# Substitutions in a nanobody designed against a bAvd-like domain-containing protein

The target is a bAvd-like domain-containing protein from Bacteroidales.

Target sequence: MALSEELPLYRDTYRLLNNLLILTQDFPRFFRYSMGSRMVDLTLDMLSLIYKANSSYEKVGVLTEFLDRYRMLQMLFRVCVEQKVITERKYASFGLLLEKIGKQATSWKQYNERGMKKQEDKRQ

Starting nanobody, numbered sequentially along the chain: QLQLVESGGGLVQAGGSLRLSCTASGSARIIGWFRQGPGKEREFVAVIRTSDGAKYYVDSVKGRFTISRDNAKNTLYLQMNSLKSEDTAVYYCAAYGAGRLDRLYWGKGTRVTVSS

Co-folded model of the target and the binder:
């Protein structure tokens, strides 16, 4: 079992956390409850869920929770662009990192879904 | 207004230790340390979310640095062991406050110099 910190998903999500903490320092006051701190919370939850997934036998449920937070975070980024809290260029600079995170988590979930189905077939 | 006051910086030899402190004037919800080395951008070091005690560290400090909090004193600590020259930086306390203070605040920083 690789250390969680060595997983590309973990490294990319940590990179996202650092970038978000810097980005959100300039958010307007009226967005402080709904946008900046919420985006940081979601990313912290995602990091916690990677640790949990890495140490859990049953990973599919945990990675589903991860992907739920990931989709909420994507929505908040789009709202920030629509409300002109961040520019489309700034959003695009996060886009590649977000895409890598989503693909890695989805692939990891799908790998484990095959493993679970294989085990269930053996028992039946 | 959330005020953050760092202390504990200084000059230390490689392999040595330092403990940084950050006193907050109000309740912090997410609080941690960033650093900025010479000619570098500010980077994340460690953070605690106070609601569940979750802690996160940048890879380069794992196993050497420990973040902790004293709730009674409203003080955040960073214990830095096995210091390396690349740890030389200005260390900033940063926090999202609770309630009406839920935006990002920064301290003025405390300088850490690690000599070889």
């Amino acid at each position: 079992m690789a250390l969680s910190e060595e997983l590309p998903l973990y490294r990319d999500t940590y990179r996202l956390l650092n970038n978000l903490l810097i980005l959100t320092q300039d958010f307007p006051r009226f967005f402080r409850y709904s946008m900046g701190s919420r985006m940081v919370d979601l990313t912290l939850d995602m990091l916690s869920l990677i640790y949990k997934a890495n140490s859990s036998y049953e990973k599919v449920g945990v990675l589903t929770e991860f992907l739920d937070r990931y989709r909420m975070l994507q929505m908040l980024f789009r709202v920030c662009v629509e409300q002109k809290v961040i520019t489309e260029r700034k959003y695009a600079s996060f886009g590649l990192l977000l895409e890598k995170i989503g693909k890695q988590a989805t692939s990891w979930k799908q790998y484990n879904e095959r493993g679970m189905k294989k085990q269930e077939d053996k028992r039946q | 207004q959330l005020q953050l006051v760092e202390s504990g910086g200084g000059l230390v030899q490689a392999g040595g230790s330092l403990r940084l402190s950050c006193t907050a004037s109000g309740s912090a919800r997410i609080i941690g340390w960033f650093r900025q080395g010479p000619g570098k951008e500010r980077e994340f070091v460690a953070v605690i979310r106070t609601s569940d005690g979750a802690k996160y560290y940048v890879d380069s400090v794992k196993g050497r640095f420990t973040i902790s909090r004293d709730n009674a004193k409203n003080t955040l600590y960073l214990q830095m062991n096995s210091l390396k020259s690349e740890d030389t930086a200005v260390y900033y306390c940063a926090a999202y406050g609770a309630g009406r203070l839920d935006r990002l605040y920064w301290g003025k920083g405390t300088r850490v110099t690690v000599s070889s």

All structures and effects described here are predictions from a structural model, and none has been verified by experiment.

## Round 1: p.Arg100Gly

With the starting nanobody as the template, p.Arg100Gly sharply decreases predicted affinity. Binder Arg100 has no stable contact with the target, yet the glycine variant cannot be placed reliably, so the contacts do not explain the loss. Glycine may make the CDR3 loop too flexible to hold its binding shape. The template is retained.

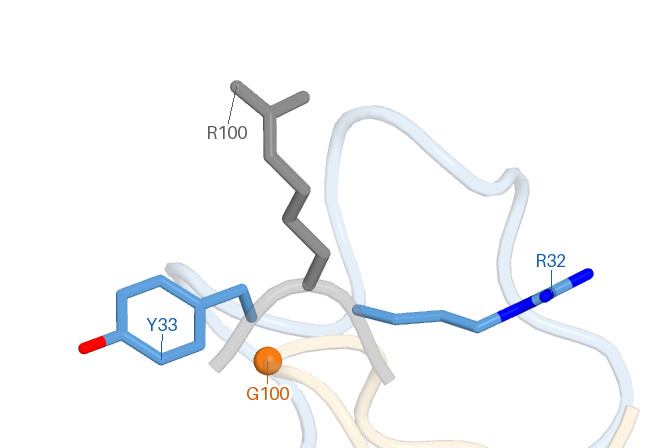
Close-up of p.Arg100Gly near target Arg32 and Tyr33, with the old side chain in gray, the new one in orange and target residues in blue. In every panel, a dashed line is a polar contact in that particular model; the text goes by what most predictions agree on, which may be fewer bonds.

## Round 2: p.Gly99Phe

The substitution p.Gly99Phe is predicted to be deleterious. Binder Gly99 only grazes target Tyr33, and with phenylalanine there the model finds no dependable binding mode. An aromatic ring could in principle stack against the tyrosine, but this position may lack the room or need a backbone conformation that favors glycine. Gly99 stays.

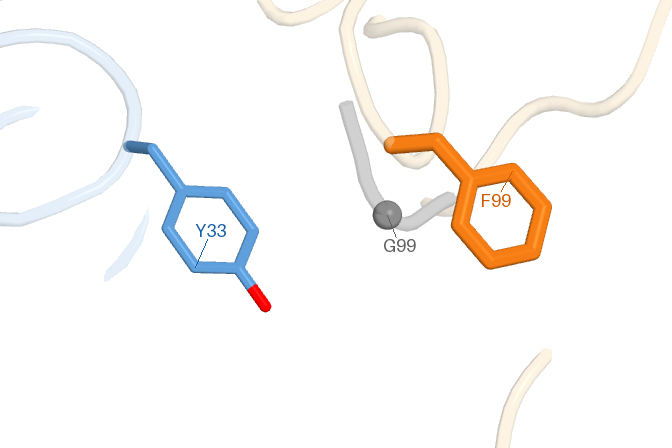
The site of p.Gly99Phe beside target Tyr33.

## Round 3: p.Ile30Leu and p.Asp102Leu

When p.Ile30Leu and p.Asp102Leu are combined, predicted binding is reduced. In the template, binder Ile30 rests against target Val40 and Leu44, while binder Asp102 lies against target Tyr33 and hydrogen-bonds to Ser37.

The variant's position on the target is uncertain. Leucine alters the side-chain branching at position 30 and cannot form a side-chain hydrogen bond at 102. Either change could be responsible, and neither is kept.

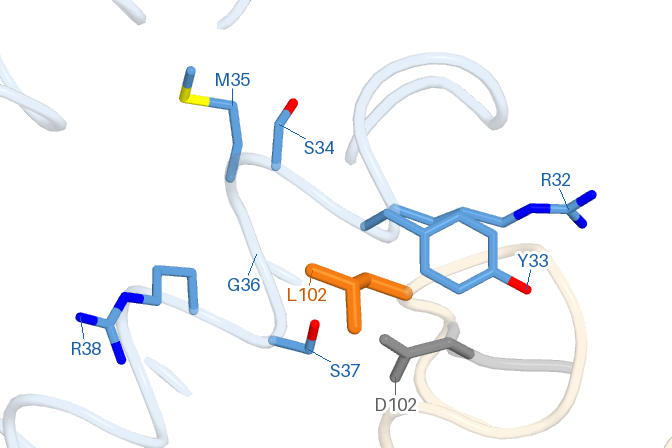
View of p.Asp102Leu, superimposed on the template's pose, with target residues Arg32 through Arg38.

## Round 4: p.Gly99Trp and p.Leu104Ser

Pairing p.Gly99Trp with p.Leu104Ser decreases predicted affinity. The template's Gly99 brushes target Tyr33 and its Leu104 packs against target Gln25, whereas the variant yields no reliable complex. The result agrees with round 2 in suggesting that a bulky ring suits position 99 poorly. However, serine also removes nonpolar surface at 104, and the two effects cannot be separated. The template is unchanged.

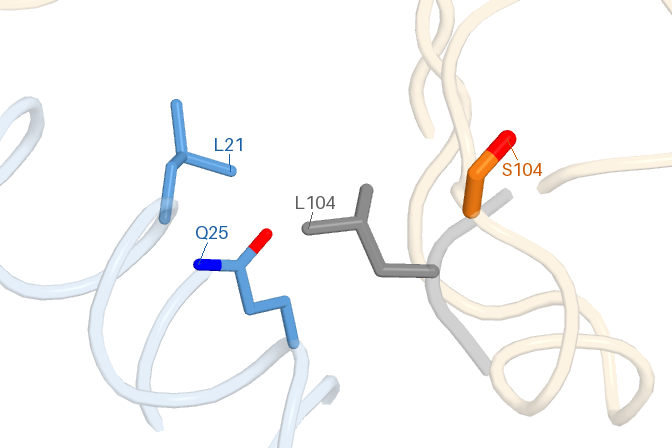
Overlay of p.Leu104Ser on the template's pose, showing target Leu21 and Gln25.

## Round 5: p.Tyr56Ile and p.Asp102Tyr

With p.Tyr56Ile and p.Asp102Tyr together, predicted affinity increases. Binder Tyr56 contacts target Leu44, Leu47 and Ser48, and hydrogen-bonds to Ser48 and the Leu44 backbone. Ile56 gives up those bonds and sits against target Leu47 and Tyr51, a largely nonpolar surface suited to an aliphatic side chain. At binder position 102, tyrosine keeps the contact with target Tyr33 and replaces the hydrogen bond to Ser37 with packing.

Other contacts shift as well. Binder Asp59 now meets target Arg11, and binder Arg29 loses its hydrogen bond to target Ser37. Binder Tyr96 leaves target Gly36 and Ser37 to pack against Leu21 and hydrogen-bond to its backbone. The gain may reflect a better overall fit and cannot be assigned to either substitution alone. Both enter the template.

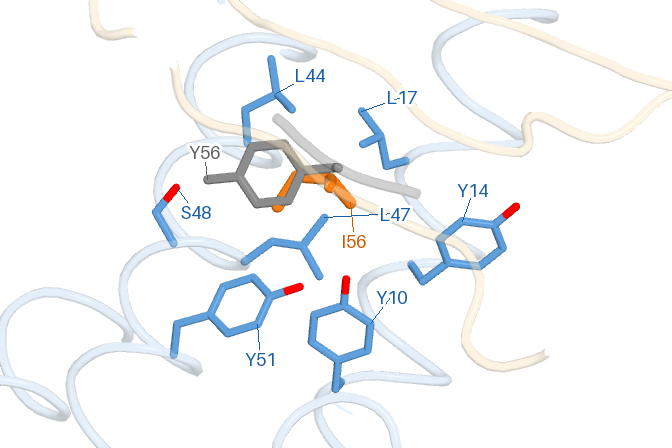
The site of p.Tyr56Ile among target residues including Leu44, Leu47, Ser48 and Tyr51.

## Round 6: p.Tyr96Asp and p.Arg103Gly

The pair p.Tyr96Asp and p.Arg103Gly is predicted to be strongly deleterious. In the template, binder Tyr96 packs against target Leu21 and hydrogen-bonds to its backbone and to Thr24. Binder Arg103 lies near the like charge of target Arg32.

No well-defined binding mode remains in the variant. Aspartate probably fits poorly because it puts a short, charged group beside a leucine, and glycine may loosen the loop. Any relief of charge repulsion appears too small to compensate, though the individual effects are unresolved. Both substitutions are discarded.

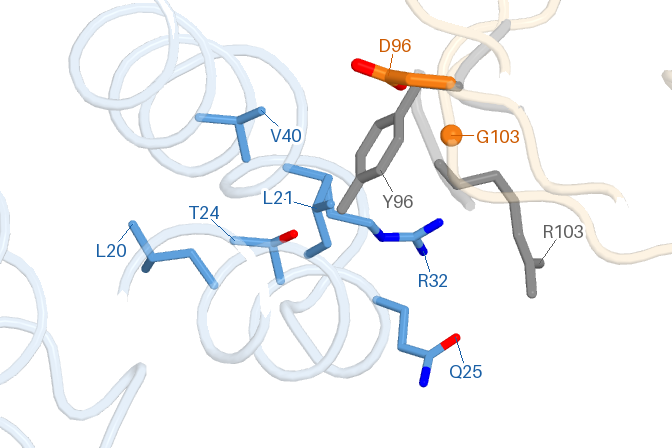
Both p.Tyr96Asp and p.Arg103Gly superimposed on the template's pose, with target residues including Leu21, Thr24, Arg32 and Val40.

## Round 7: p.Leu101Asp

After p.Leu101Asp, predicted binding is improved. Binder Leu101 makes no consistent contact, whereas Asp101 lies against target Arg29 and forms a backbone hydrogen bond with target Arg32. Binder Leu104 also gains a backbone hydrogen bond to target Gln25.

An acidic side chain plausibly suits this arginine-bearing patch better than an unused hydrophobic one, although no salt bridge is modelled. Asp101 is carried forward.

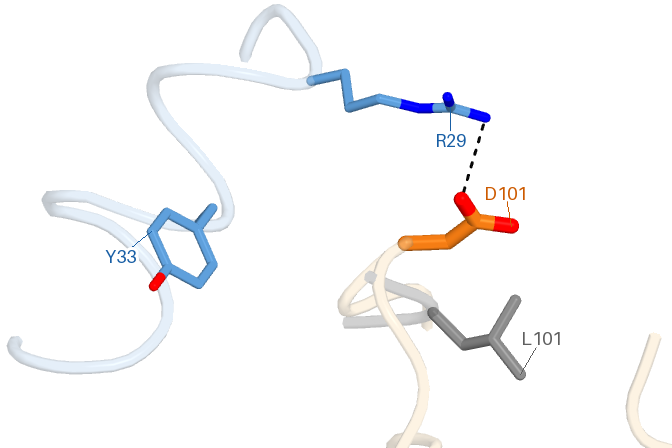
Close-up of p.Leu101Asp with target Arg29 and Tyr33.

## Round 8: p.Arg49Thr

The substitution p.Arg49Thr causes a large decrease in predicted affinity. Binder Arg49 forms salt bridges with target Asp41 and Asp45, hydrogen-bonds to the Asp41 backbone and lies along Leu44. Threonine is uncharged and much shorter, and the variant has no dependable placement. The loss most likely reflects the need for a long, positive side chain to span two acidic residues one helical turn apart. Arg49 is retained.

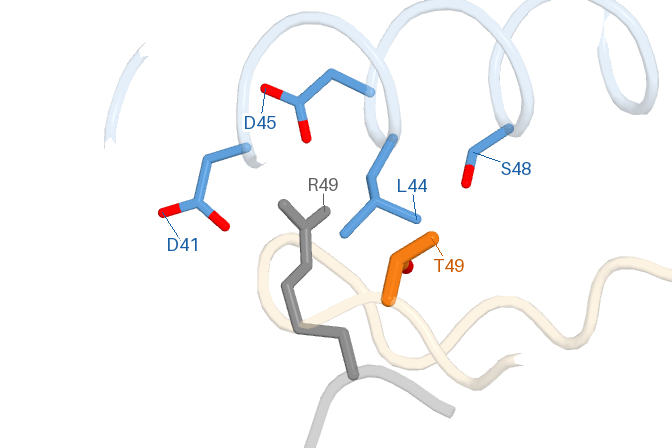
Overlay of p.Arg49Thr on the template's pose, showing target Asp41, Leu44, Asp45 and Ser48.

## Round 9: p.Leu104Ile

In this round, p.Leu104Ile is predicted to be beneficial. Like leucine, binder Ile104 packs against target Gln25 and hydrogen-bonds to it through the backbone. The only added contact is elsewhere, between binder Ile56 and target Leu44, so the local contacts do not account for the gain. The β-branched side chain may help steady the backbone that faces Gln25. Ile104 joins the template.

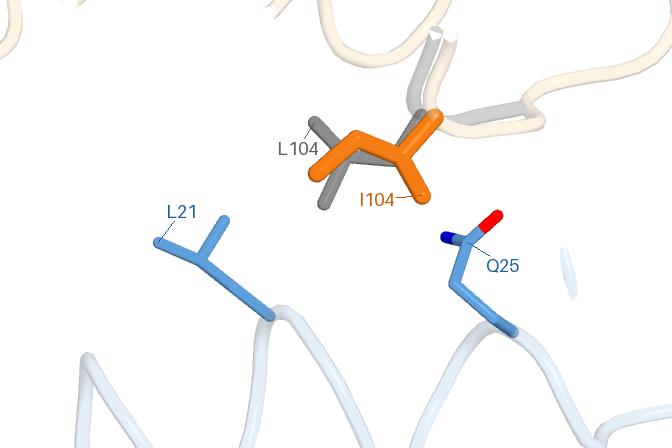
The site of p.Leu104Ile beside target Leu21 and Gln25.

## Round 10: p.Tyr96Leu

With p.Tyr96Leu, predicted binding is greatly reduced. Binder Tyr96 at this stage contacts target Leu21 and Val40 and hydrogen-bonds to Thr24, while the leucine variant cannot be positioned with confidence.

Leucine preserves hydrophobic character but lacks the ring, reach and hydroxyl of tyrosine. This suggests that the site needs a side chain able to pack and hydrogen-bond at once, a reading consistent with the aspartate variant in round 6. The template keeps Tyr96.

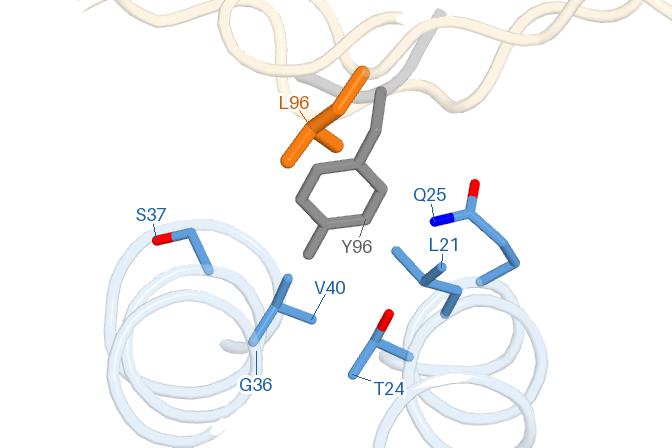
View of p.Tyr96Leu superimposed on the template's pose, with target residues including Leu21, Thr24 and Val40.

## Round 11: p.Ala54Tyr and p.Tyr102Val

Introducing p.Ala54Tyr alongside p.Tyr102Val decreases predicted affinity markedly. Binder Ala54 makes only marginal contact with target Ser48, and binder Tyr102 rests against target Arg32, Tyr33 and Ser37. The variant gives no trustworthy interface. A large ring at 54 might crowd the target helix, or valine at 102 might distort the loop, but the pair does not distinguish these explanations. Neither substitution is adopted.

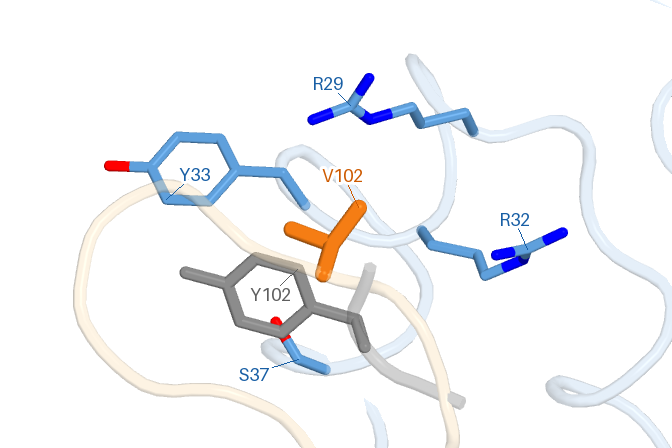
Close-up of p.Tyr102Val with target Arg29, Arg32, Tyr33 and Ser37.

## Round 12: p.Arg103Thr

For p.Arg103Thr, predicted binding is reduced. In the current template, binder Arg103 packs against target Arg32 despite their like charges. The shorter threonine scarcely reaches that residue, and binder Ile56 loses its contact with target Leu44.

Arginines can associate through their aliphatic stems or stacked guanidinium groups, and such packing may outweigh repulsion here. The glycine in round 6 would likewise offer no such surface. Arg103 stays.

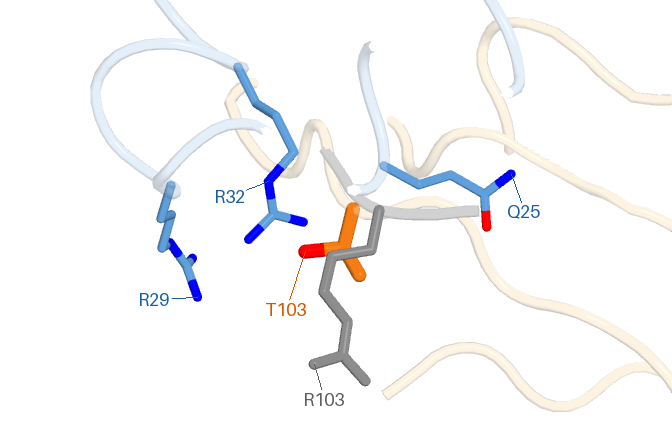
The site of p.Arg103Thr near target Gln25, Arg29 and Arg32.

## Round 13: p.Val47Ala

The substitution p.Val47Ala is predicted to be highly deleterious. Binder Val47 only skims target Leu44, yet the alanine variant has no reliable bound orientation. So light a contact does not explain so large an effect. Valine may instead support neighboring interface side chains on the nanobody's β-sheet, where alanine would leave a gap. The template is retained.

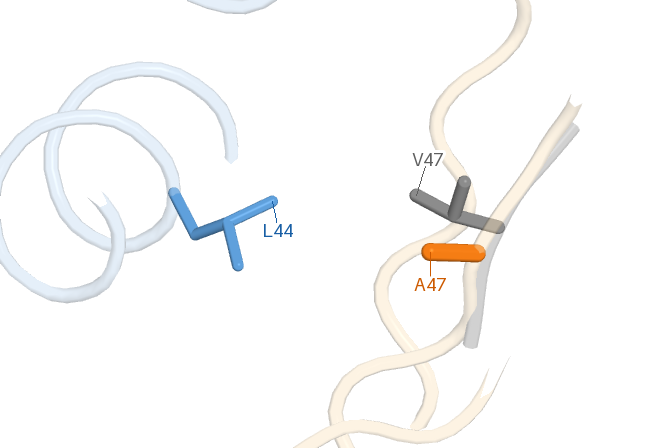
Overlay of p.Val47Ala on the template's pose, showing target Leu44.

## Round 14: p.Tyr102Ala

With p.Tyr102Ala, predicted binding is essentially unchanged. Binder Ala102 loses the tyrosine's packing against target Tyr33 and Ser37, but still touches Arg32 and adds a backbone hydrogen bond to Gln25. Elsewhere, binder Arg100 meets target Tyr33 and binder Lys62 meets target Tyr51, while binder Asp59 and Lys62 cease to pack against target Glu5.

These changes appear to balance, so the ring at 102 seems dispensable in this template. Its removal alone is therefore unlikely to explain round 11. The template keeps Tyr102.

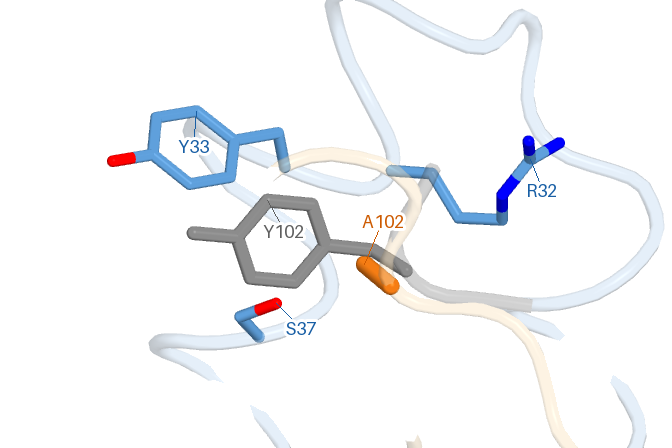
Close-up of p.Tyr102Ala with target Arg32, Tyr33 and Ser37.

## Round 15: p.Tyr102Trp

At the same position, p.Tyr102Trp is predicted to be roughly neutral. Binder Trp102 retains contact with target Arg32 and Ser37, extends to Gly36 and Val40, hydrogen-bonds to Thr24 and makes a backbone hydrogen bond to Gln25. Binder Arg100 again takes over the contact with target Tyr33, and binder Tyr96 gains a hydrogen bond to the backbone of target Leu21.

Against this, binder Ile56 no longer packs against target Leu44, nor binder Arg103 against target Arg32. The richer local contacts may be offset by these losses. Tyr102 remains.

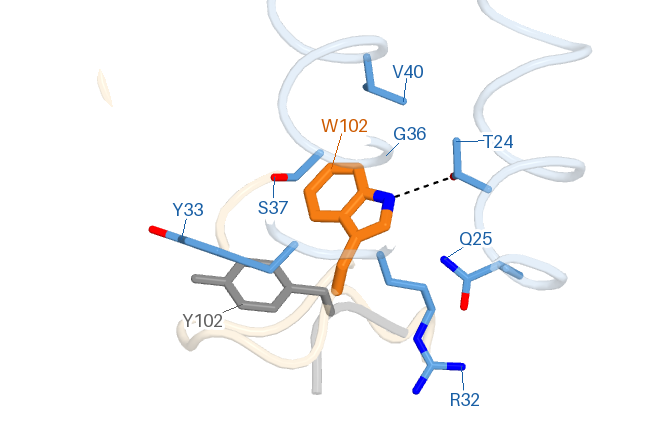
The site of p.Tyr102Trp among target residues including Thr24, Gln25, Arg32, Ser37 and Val40.

## Round 16: p.Ile104Gln

Following p.Ile104Gln, predicted affinity decreases steeply. Binder Ile104 engages target Gln25 through packing and a backbone hydrogen bond, whereas the glycine-free, more polar variant cannot be placed dependably. Glutamine could in principle make the same backbone bond, so the side chain is the likely cause. A preference for branched, nonpolar residues would fit isoleucine, leucine, glutamine and the serine variant of round 4. Ile104 is kept.

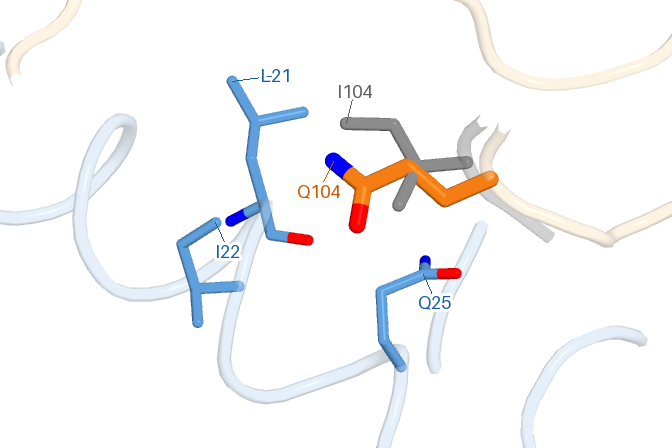
View of p.Ile104Gln superimposed on the template's pose, with target Leu21, Ile22 and Gln25.

## Final design: p.Tyr56Ile, p.Leu101Asp, p.Asp102Tyr and p.Leu104Ile

The best design is the template established in round 9. Its predicted binding is greatly improved over the starting nanobody, and its interface is modelled with confidence.

Final sequence: QLQLVESGGGLVQAGGSLRLSCTASGSARIIGWFRQGPGKEREFVAVIRTSDGAKIYVDSVKGRFTISRDNAKNTLYLQMNSLKSEDTAVYYCAAYGAGRDYRIYWGKGTRVTVSS

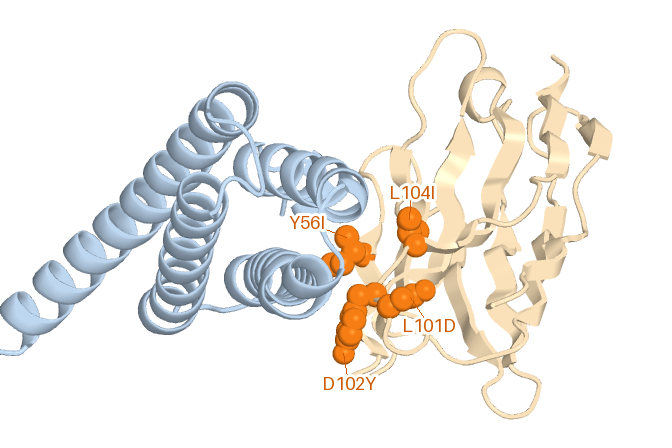
The whole final complex, with the target in pale blue, the binder in pale orange and the side chains that differ from the start as orange spheres.

## What the predictions favor against this target

The predictions favor a binder that covers the nonpolar face of the target's helices and matches the charges around it. The clearest needs are a long, positive side chain at binder position 49, where arginine pairs with target Asp41 and Asp45, and tyrosine at 96, which packs against target Leu21 and Val40 while bonding to Thr24. Isoleucine is favored at binder position 104 against target Gln25, aspartate at 101 near target Arg29 and Arg32, and arginine at 103 against target Arg32. Binder Ile56 fits target Leu44, Leu47 and Tyr51, although its benefit is not isolated. Position 102 is permissive, accepting alanine, tyrosine or tryptophan.

Several positions that are never varied also carry the modelled interface. Binder Phe44 covers target Tyr14, Leu17, Asn18 and Leu21, and binder Arg29, Asp59 and Lys62 form salt bridges with target Asp41, Arg11 and Glu5, respectively.

In the binder, the predictions disfavor shortening Arg49 or Arg103, removing the ring of Tyr96, placing a polar side chain at 104 and adding aromatic bulk at 99. They also argue against trimming Val47 or replacing Arg100 with glycine, since both residues matter to predicted affinity despite making little direct contact.